# Fitting an antibody to a basic surface of a KilA-N domain

A surface crowded with lysine, arginine and glutamine poses a chemical problem: these side chains are comfortable in water, and a binder that covers them must replace the interactions they lose. This site on a KilA-N DNA-binding domain-containing protein, from FCB group bacteria, mixes such residues with an aspartate and a small hydrophobic patch.

Target sequence: MAKVKNSIKLVLPDEAVISRIYLIRGKKVMLDRDLAEMYGVETRVLNQAVQRNIDRFPKDFIFQLSIKEFENWKSQTVISNSVKMGLRKRPFAFTEQGVSMLSGVLNSAIAVQVHIQIIRIFTKMRDVVDQ

Starting antibody Fv: VH: DVQLQESGPSLVKPSQTLSLTCSVTGDSVSNDFWSWIRKFPGNRLEYMGYVFDDELLFYNPSLKSRISITRDTSKNQYYLDLNSVTTEDTATYYCANVRGEYWGQGTLVTVSA VL: DIVLTQSPATLSVTPGNSVSLSCRASQSIGDRLHWYQQKSHESPRLLIKFANTLESGIPSRFSGSGSGTDFTLSINSVETEDFGMYFCQQAKQQLRTFGGGTKLEIK

The two are predicted to dock like this:
Amino acid sequence: MAKVKNSIKLVLPDEAVISRIYLIRGKKVMLDRDLAEMYGVETRVLNQAVQRNIDRFPKDFIFQLSIKEFENWKSQTVISNSVKMGLRKRPFAFTEQGVSMLSGVLNSAIAVQVHIQIIRIFTKMRDVVDQ
Amino acid sequence: DVQLQESGPSLVKPSQTLSLTCSVTGDSVSNDFWSWIRKFPGNRLEYMGYVFDDELLFYNPSLKSRISITRDTSKNQYYLDLNSVTTEDTATYYCANVRGEYWGQGTLVTVSA
Amino acid sequence: DIVLTQSPATLSVTPGNSVSLSCRASQSIGDRLHWYQQKSHESPRLLIKFANTLESGIPSRFSGSGSGTDFTLSINSVETEDFGMYFCQQAKQQLRTFGGGTKLEIK
């Protein structure tokens, strides 16, 4: 099966991943749609996996953007195609710990590689701030 | 602190719809998955289902045609509707978050003619 | 449905002694087993999550063990406030199920 070749093409450069890390409620987070893209799944599929495993996601791992947070996020990204992007629902946001748990519940080779990349980026960001 | 409070009728006639409200304080109802659980006479607990929104929800298959769990973020409440009740639906009904960290005090609902 | 069988149904103990309560699942649930306490006229209270993780605010005399199908809740040196019902709950499936409970009562 040739699925591995297509999965490698979905891995983003570090700069693109960093641009998908937001500061919301004083926490570095990534949104469900960006994580879904990086894992090569539909956002709906990712969120259903979270639902099936919701006991593993305490509130400091995951939260849904409030209406105000969602509007701020949309204005920050300067989305000319916001209607075309189908932004009907407020995204889930995942903290570093939430992303780590998400990798475990998805349980795929792609998820492991994406998770390793994301955690290394979070570590780099933490080291810069601490210095 | 998060607190949950059930409200609704204590007596419902057979074939009617049982409607209960859970009022959430100390957190937004949009920030968690919210459950209904009932305890029958004889101490048997039954998980009825949970809601986050109209896509992320779950109903016990034994109740699937009769149950609806919904939320109202403007009132910070979520609801149980159980259609076509019988005396076998007599139980203490609890609201709780899905991880079981917060529970309401429970409300006894009796289904009787 | 995953059936949880709790034993014994009733356990009589003198305060100060230690006890163990059993929960057995009809199929493997890994570590997806939670323990609740329910005293008369109160709502359930989460004690142990994921078989062995003590919930915040629960006294350290409570502990949990087991995985797969066989699980144990242990209470070291039972106190008078510990009497009541104990339920296990599995969360392996979206349809969570509960055991029938063990009543812990004074001997």
């Amino acid at each position: 099966m040739a699925k591995v070749k297509n999965s490698i093409k979905l891995v983003l450069p570090d700069e693109a991943v960093i641009s998908r890390i937001y500061l919301i409620r004083g926490k570095k987070v990534m949104l469900d749609r960006d994580l879904a893209e990086m894992y090569g799944v539909e956002t709906r599929v990712l969120n259903q996996a979270v639902q099936r495993n919701i006991d593993r996601f305490p509130k400091d791992f995951i939260f849904q953007l409030s209406i105000k947070e969602f509007e701020n996020w949309k204005s920050q990204t300067v989305i000319s195609n916001s209607v075309k992007m189908g932004l009907r629902k407020r995204p889930f946001a995942f903290t570093e710990q939430g992303v780590s748990m998400l990798s475990g519940v998805l349980n795929s080779a792609i998820a492991v590689q994406v998770h390793i990349q994301i955690i290394r980026i979070f570590t780099k960001m933490r080291d810069v701030v601490d210095q | 602190d998060v607190q949950l409070q059930e409200s609704g009728p204590s007596l419902v006639k057979p074939s009617q719809t049982l409607s209960l409200t859970c009022s959430v304080t100390g957190d937004s109802v949009s920030n968690d998955f919210w459950s209904w659980i009932r305890k029958f006479p004889g101490n048997r607990l039954e998980y009825m289902g949970y809601v986050f929104d109209d896509e992320l929800l779950f109903y016990n298959p034994s109740l699937k045609s009769r149950i609806s769990i919904t939320r109202d973020t403007s009132k910070n409440q979520y609801y149980l509707d159980l259609n076509s009740v019988t005396t076998e639906d007599t139980a203490t009904y609890y609201c709780a978050n899905v991880r079981g960290e917060y529970w309401g005090q429970g409300t006894l609902v009796t289904v009787s003619a | 449905d995953i059936v949880l069988t709790q034993s014994p149904a009733t356990l009589s103990v003198t305060p100060g002694n230690s006890v163990s309560l059993s929960c057995r699942a009809s199929q493997s649930i890994g570590d997806r087993l939670h323990w609740y306490q329910q005293k008369s006229h109160e709502s359930p209270r989460l004690l142990i999550k994921f078989a062995n993780t003590l919930e915040s605010g629960i006294p350290s005399r409570f502990s949990g063990s087991g995985s797969g199908t066989d699980f144990t809740l242990s209470i070291n040196s039972v106190e008078t406030e510990d009497f009541g019902m104990y339920f296990c709950q599995q969360a392996k499936q979206q349809l969570r199920t509960f055991g029938g409970g063990t009543k812990l009562e004074i001997k």

All structures here, and all changes in binding, are estimated by computation rather than measured. Numbering runs sequentially along each chain; antibody residues carry VH or VL, and all others belong to the target. Each design modifies, and is compared with, the working design, meaning the best so far.

## 1. VH Arg99 and VL Gln94

What happens with VH Arg99→Tyr and VL Gln94→Glu? Computed binding goes down sharply. In the starting design, VH Arg99 lies against target Asp55 and Pro58 and hydrogen-bonds to the Phe57 backbone, while VL Gln94 bonds to target Gln51 and touches Arg52. The variant cannot be placed reliably on the target, so its contacts are unknown.

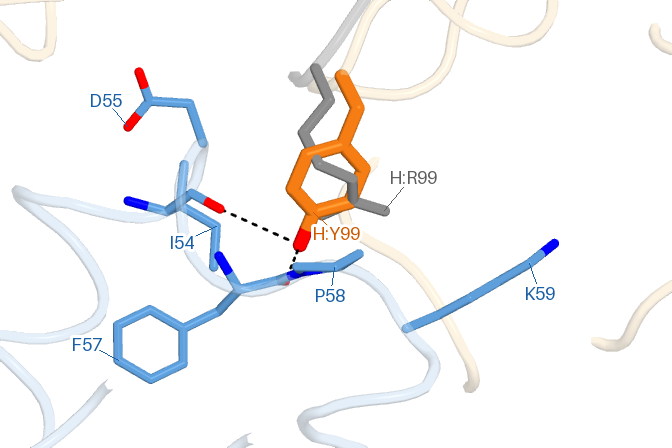
VH Arg99→Tyr, with the old side chain gray, the new one orange, and target residues including Asp55, Phe57 and Pro58 blue. Dashes in these pictures mark polar contacts in a single prediction; the description keeps to bonds found in a majority of the models.

## 2. VH Asp32 and VL Arg96

How does the antibody fare with VH Asp32→Gly and VL Arg96→Ser? The pair is predicted to destabilize the complex greatly. VH Asp32 rests against target Lys59, and VL Arg96 forms a salt bridge with target Asp55. No dependable arrangement emerges for the variant, but glycine has no side chain to pack and serine no charge to pair, so either loss could matter.

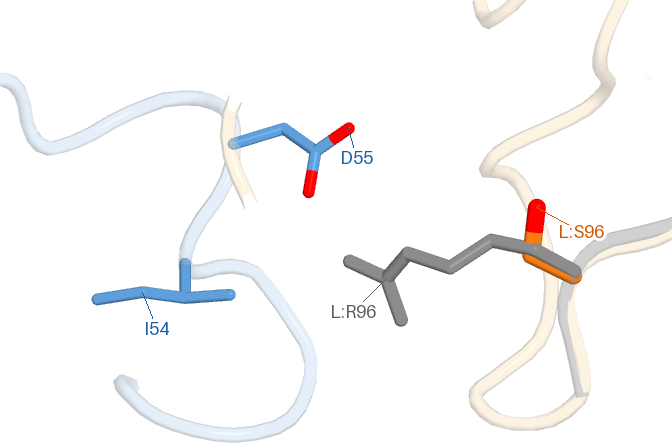
VL Arg96→Ser, overlaid on the earlier design's pose beside target Ili54 and Asp55.

## 3. VH Asp32 and VH Tyr50

What if VH Asp32→Gly comes with VH Tyr50→Ala? This is predicted to impair binding severely. Neither small replacement keeps a lasting hold on the target, so VH Asp32's contact with Lys59 disappears, along with VH Tyr50's packing and hydrogen bond to Gln51. VH Phe33 and VH Phe52 also switch partners, suggesting that the lost bulk shifts the interface.

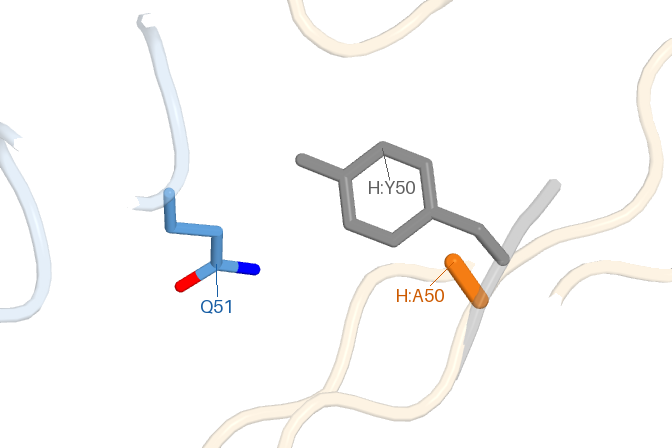
VH Tyr50→Ala beside target Gln51.

## 4. VH Asn31 and VL Gln94

Where do VH Asn31→Tyr and VL Gln94→Thr lead? Computed binding goes far down. VH Asn31 only grazes target Arg25, Lys59 and Gln64, whereas VL Gln94 engages Gln51 and Arg52. Tyrosine might crowd the first spot, or threonine fall short at the second, but without a trustworthy model of the complex these remain guesses.

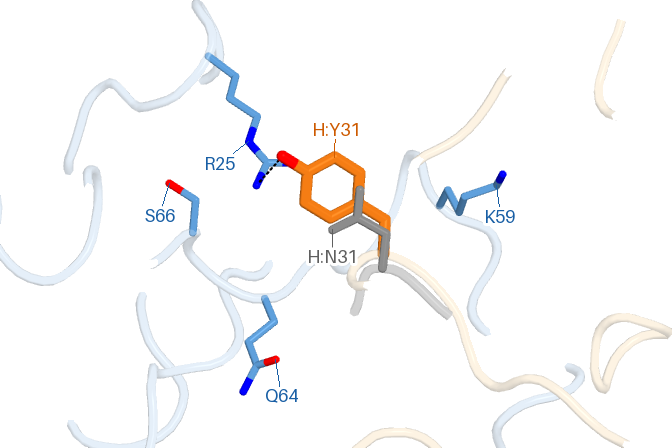
VH Asn31→Tyr among target Arg25, Lys59, Gln64 and Ser66.

## 5. VL Asn52 and VL Ala91

What follows from VL Asn52→Ser and VL Ala91→Ile? They are predicted to improve binding, and both enter the working design. VL position 52 makes no persistent target contact before or after. VL Ala91 scarcely reaches target Asp55, whereas isoleucine packs against it. Better filling of this space plausibly outweighs the lost hydrogen bond between VL Gln94 and target Gln51, though neither substitution is tested alone.

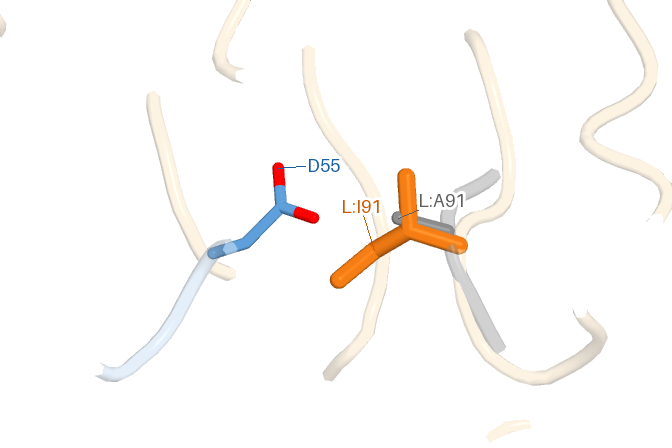
VL Ala91→Ile next to target Asp55.

## 6. VH Phe58 and VH Arg99

What is the effect of VH Phe58→Ile with VH Arg99→His? The combination is predicted to destabilize the complex markedly. VH Phe58 has no regular target partner, while VH Arg99 touches Asp55 and hydrogen-bonds to the Phe57 backbone. Histidine is shorter and mostly neutral, which may suit this spot less well, but the variant's placement is too uncertain to tell.

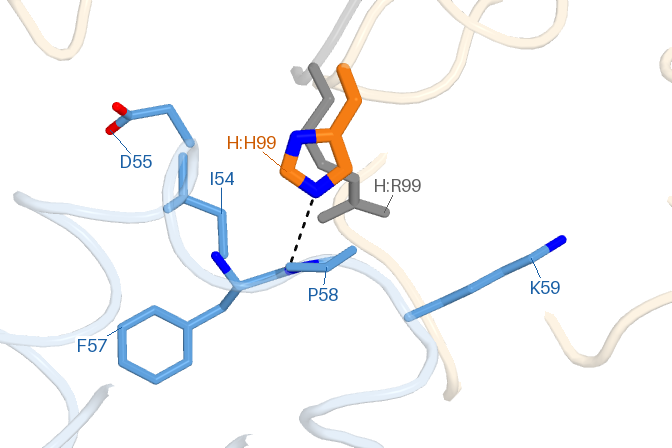
VH Arg99→His near target Ile54, Asp55 and Phe57.

## 7. VH Asn31 and VH Phe33

Which way do VH Asn31→Asp and VH Phe33→Trp move things? Computed binding goes up, and both are carried forward. VH position 31 progresses from brushing target Lys59 to a backbone hydrogen bond with it. Tryptophan keeps phenylalanine's packing on target Gln51 and Ile54, reaches Phe92, and hydrogen-bonds to Gln51. A broad ring with an NH donor seems suited to this partly polar patch. Meanwhile, target Gln51 trades its bond to VH Tyr50 for one to VL Gln94.

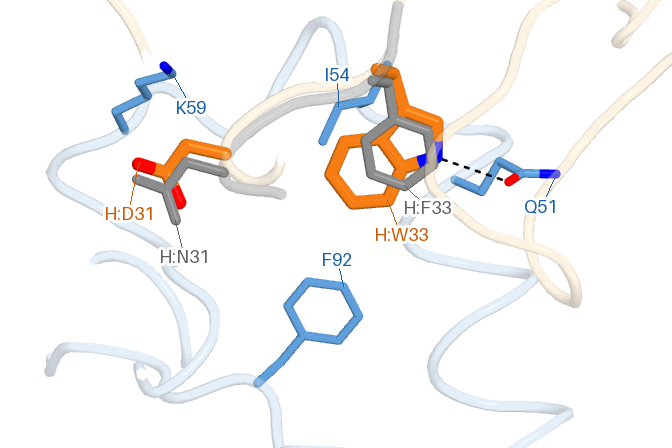
VH Phe33→Trp and VH Asn31→Asp with target Gln51, Ile54, Lys59 and Phe92.

## 8. VH Phe52 and VH Glu55

What comes of VH Phe52→Met and VH Glu55→Asn? They are predicted to impair binding greatly. VH Phe52 covers target Gln64 and Phe92, but methionine settles on Gln51 and Ile54. Asparagine gives up glutamate's salt bridge to target Lys89 and backbone hydrogen bond with Gln48. VH Trp33 also loses target Gln51, so the disturbance appears to spread.

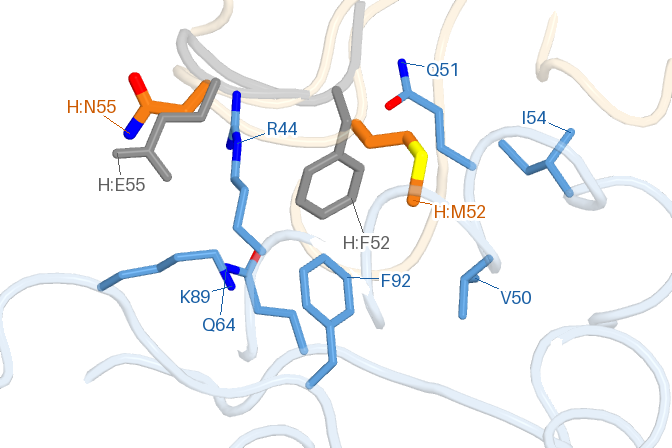
VH Phe52→Met and VH Glu55→Asn with target Gln51, Ile54, Gln64, Lys89 and Phe92.

## 9. VH Ser30 and VL Arg32

How about VH Ser30→Glu with VL Arg32→Asn? These are predicted to stabilize the complex, and both join the working design. VH Ser30 only skims target Gln64, whereas glutamate forms a salt bridge with Arg90. VL Arg32 hydrogen-bonds to target Asn53 but sits near the similarly positive Arg56; asparagine bonds to Arg56 instead. Adding attraction and removing repulsion may both contribute.

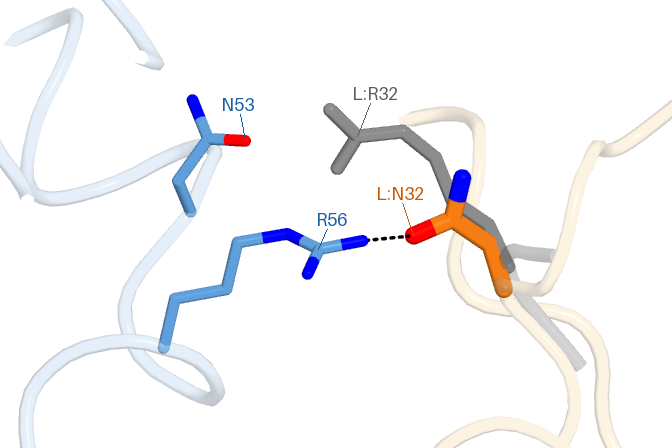
VL Arg32→Asn beside target Asn53 and Arg56.

## 10. VH Asp31 and VH Trp33

What do VH Asp31→Asn and VH Trp33→Arg do? Computed binding goes down. Asparagine loses the backbone hydrogen bond with target Lys59. Of tryptophan's partners, arginine retains only target Ile54, releasing Gln51 and Phe92. A flexible, positive chain is probably a poor stand-in for the broad ring, although the two effects are not separated.

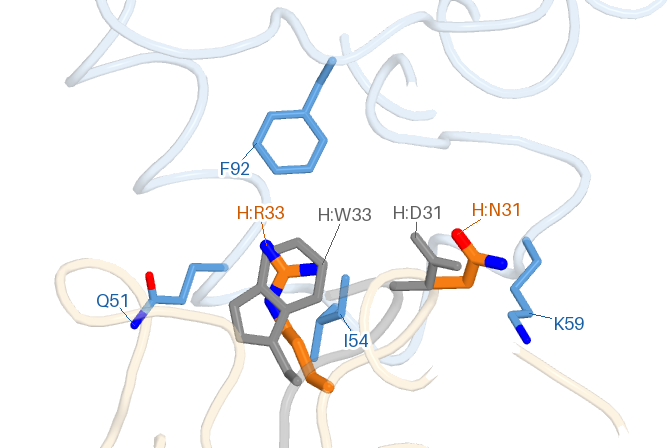
VH Trp33→Arg and VH Asp31→Asn with target Gln51, Ile54, Lys59 and Phe92.

## 11. VH Asp53 and VL Phe50

How does the complex respond to VH Asp53→Tyr and VL Phe50→Leu? They are predicted to destabilize it strongly. Tyrosine lies against target Lys89 and Phe92 but cannot reproduce aspartate's salt bridge to Lys89. VL Phe50 spans target Asp55 and Arg56, while leucine covers only Arg56. Hydrogen bonds from VH Trp33 and VH Leu57 to target Gln51 vanish too, and the new packing apparently cannot compensate.

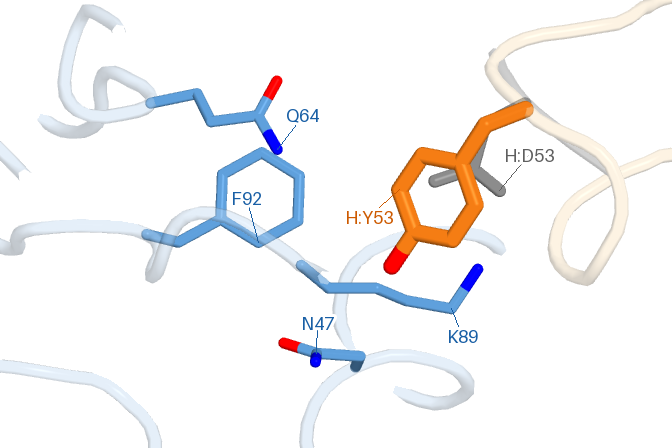
VH Asp53→Tyr among target Asn47, Gln64, Lys89 and Phe92.

## 12. VL Phe50 and VL Gln94

What results from VL Phe50→Gln and VL Gln94→Asp? The pair is predicted to impair binding. At VL position 50, ring packing on target Asp55 and Arg56 gives way to a hydrogen bond with the Asp55 backbone. VL position 94 touches target Arg52 either way. The new bond may be worth less than the surface the ring covers.

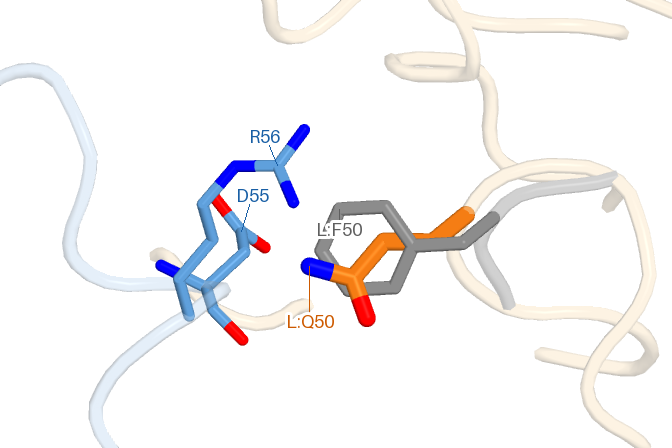
VL Phe50→Gln beside target Asp55 and Arg56.

## 13. VH Arg99 and VL Ile91

What should we expect of VH Arg99→Lys with VL Ile91→Glu? Computed binding goes down steeply. VH Arg99 now hydrogen-bonds to the backbones of target Ile54 and Phe57, and VL Ile91 presses against Asp55. The variant yields no credible bound structure. Lysine lacks arginine's forked array of donors, and glutamate could repel target Asp55, so both are suspects.

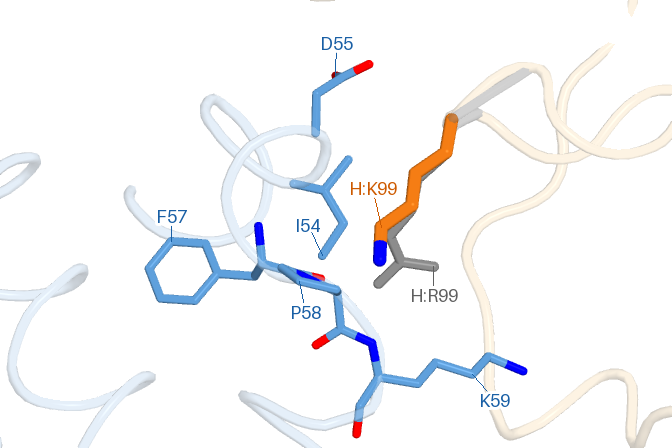
VH Arg99→Lys, overlaid on the earlier design's pose near target Ile54, Asp55 and Phe57.

## 14. VH Trp33 and VH Glu55

What if VH Trp33→Arg accompanies VH Glu55→Asp? Together they are predicted to destabilize the complex. Arginine again holds target Ile54 but loses Gln51 and Phe92. VH Glu55 forms salt bridges with target Arg88 and Lys89 and a backbone hydrogen bond with Gln48; the shorter aspartate keeps only Lys89. Reach may therefore matter alongside charge.

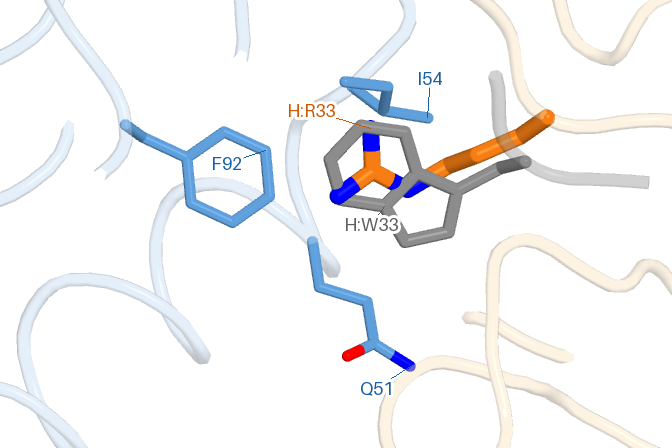
VH Trp33→Arg with target Gln51, Ile54 and Phe92.

## 15. VH Leu56 and VH Arg99

How do VH Leu56→Gln and VH Arg99→His perform? Computed binding goes down. Glutamine keeps leucine's contacts with target Gln51 and Phe92 but drops Asn47 and Gln48, and VH Trp33 separates from Gln51. Histidine preserves arginine's bonds to the target backbone while shifting its packing from Ile54 to Asp55, so the cost may lie more in the loosening around Gln51.

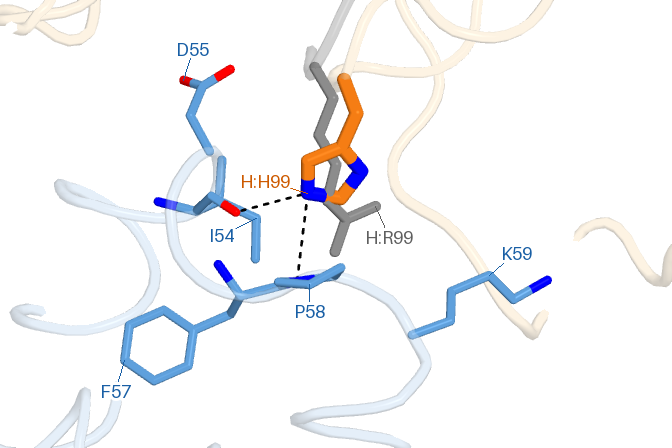
VH Arg99→His among target Ile54, Asp55, Phe57 and Pro58.

## 16. VL Asn32 and VL Phe50

Where do VL Asn32→Arg and VL Phe50→Leu take the design? They are predicted to impair binding. Arginine regains its hydrogen bond to target Asn53, but replaces asparagine's bond to Arg56 with a nearby like charge. Leucine hardly reaches target Asp55 and Arg56, which phenylalanine covers. Repulsion and thinner packing could both contribute.

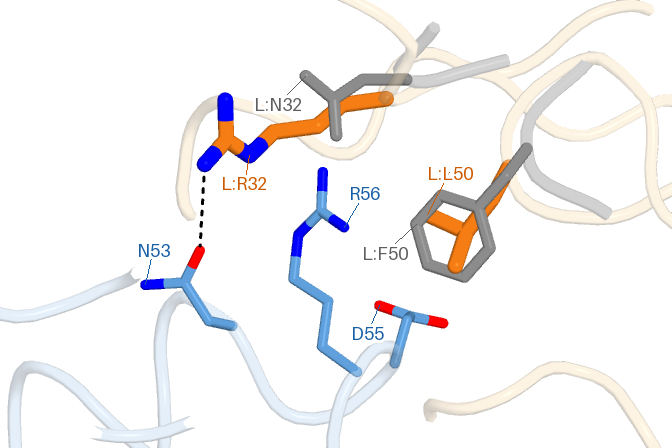
VL Asn32→Arg and VL Phe50→Leu with target Asn53, Asp55 and Arg56.

## 17. VH Leu57 and VL Phe50

What happens with VH Leu57→Met and VL Phe50→Ser? Computed binding goes down by a large margin. VH position 57 keeps its backbone hydrogen bond with target Gln51, but serine loses phenylalanine's hold on Asp55 and Arg56. The missing ring is the likelier cause, though methionine cannot be ruled out.

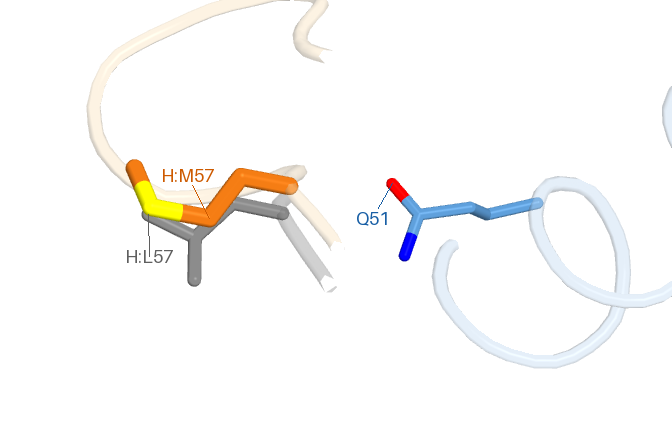
VH Leu57→Met beside target Gln51.

## The resulting antibody and its target's preferences

Design 9 is the best overall and is predicted to improve binding greatly over the start. It carries VH Ser30→Glu, Asn31→Asp and Phe33→Trp, with VL Arg32→Asn, Asn52→Ser and Ala91→Ile.

Final sequence: VH: DVQLQESGPSLVKPSQTLSLTCSVTGDSVEDDWWSWIRKFPGNRLEYMGYVFDDELLFYNPSLKSRISITRDTSKNQYYLDLNSVTTEDTATYYCANVRGEYWGQGTLVTVSA VL: DIVLTQSPATLSVTPGNSVSLSCRASQSIGDNLHWYQQKSHESPRLLIKFASTLESGIPSRFSGSGSGTDFTLSINSVETEDFGMYFCQQIKQQLRTFGGGTKLEIK

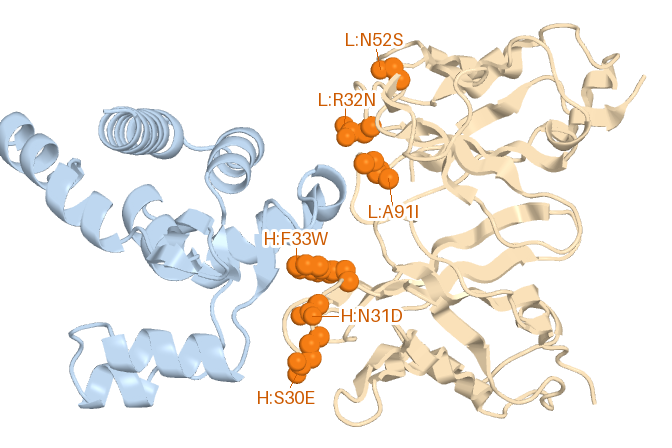
The whole final complex, with the target pale blue, the antibody pale orange, and side chains that differ from the start as orange spheres.

Because the substitutions come in pairs, preferences at single positions are inferences. The predictions favor an aromatic and hydrophobic core, VH Trp33, Tyr50, Phe52 and Leu56, over target Gln51, Ile54 and Phe92. Around it, they favor acidic side chains at VH positions 27, 30, 32, 53 and 55, facing target Lys59, Arg88, Lys89 and Arg90.

Near target Asp55, they favor different chemistry: VL Arg96 for a salt bridge, VL His34 for a hydrogen bond, VL Ile91 and the VL Phe50 ring for packing, and VH Arg99 to bond with the neighboring backbone. Target Arg56 is best matched by acidic VL Asp31 and neutral VL Asn32. The predictions argue against shrinking the interface rings, removing salt bridges, or putting arginine at VH position 33 or VL position 32.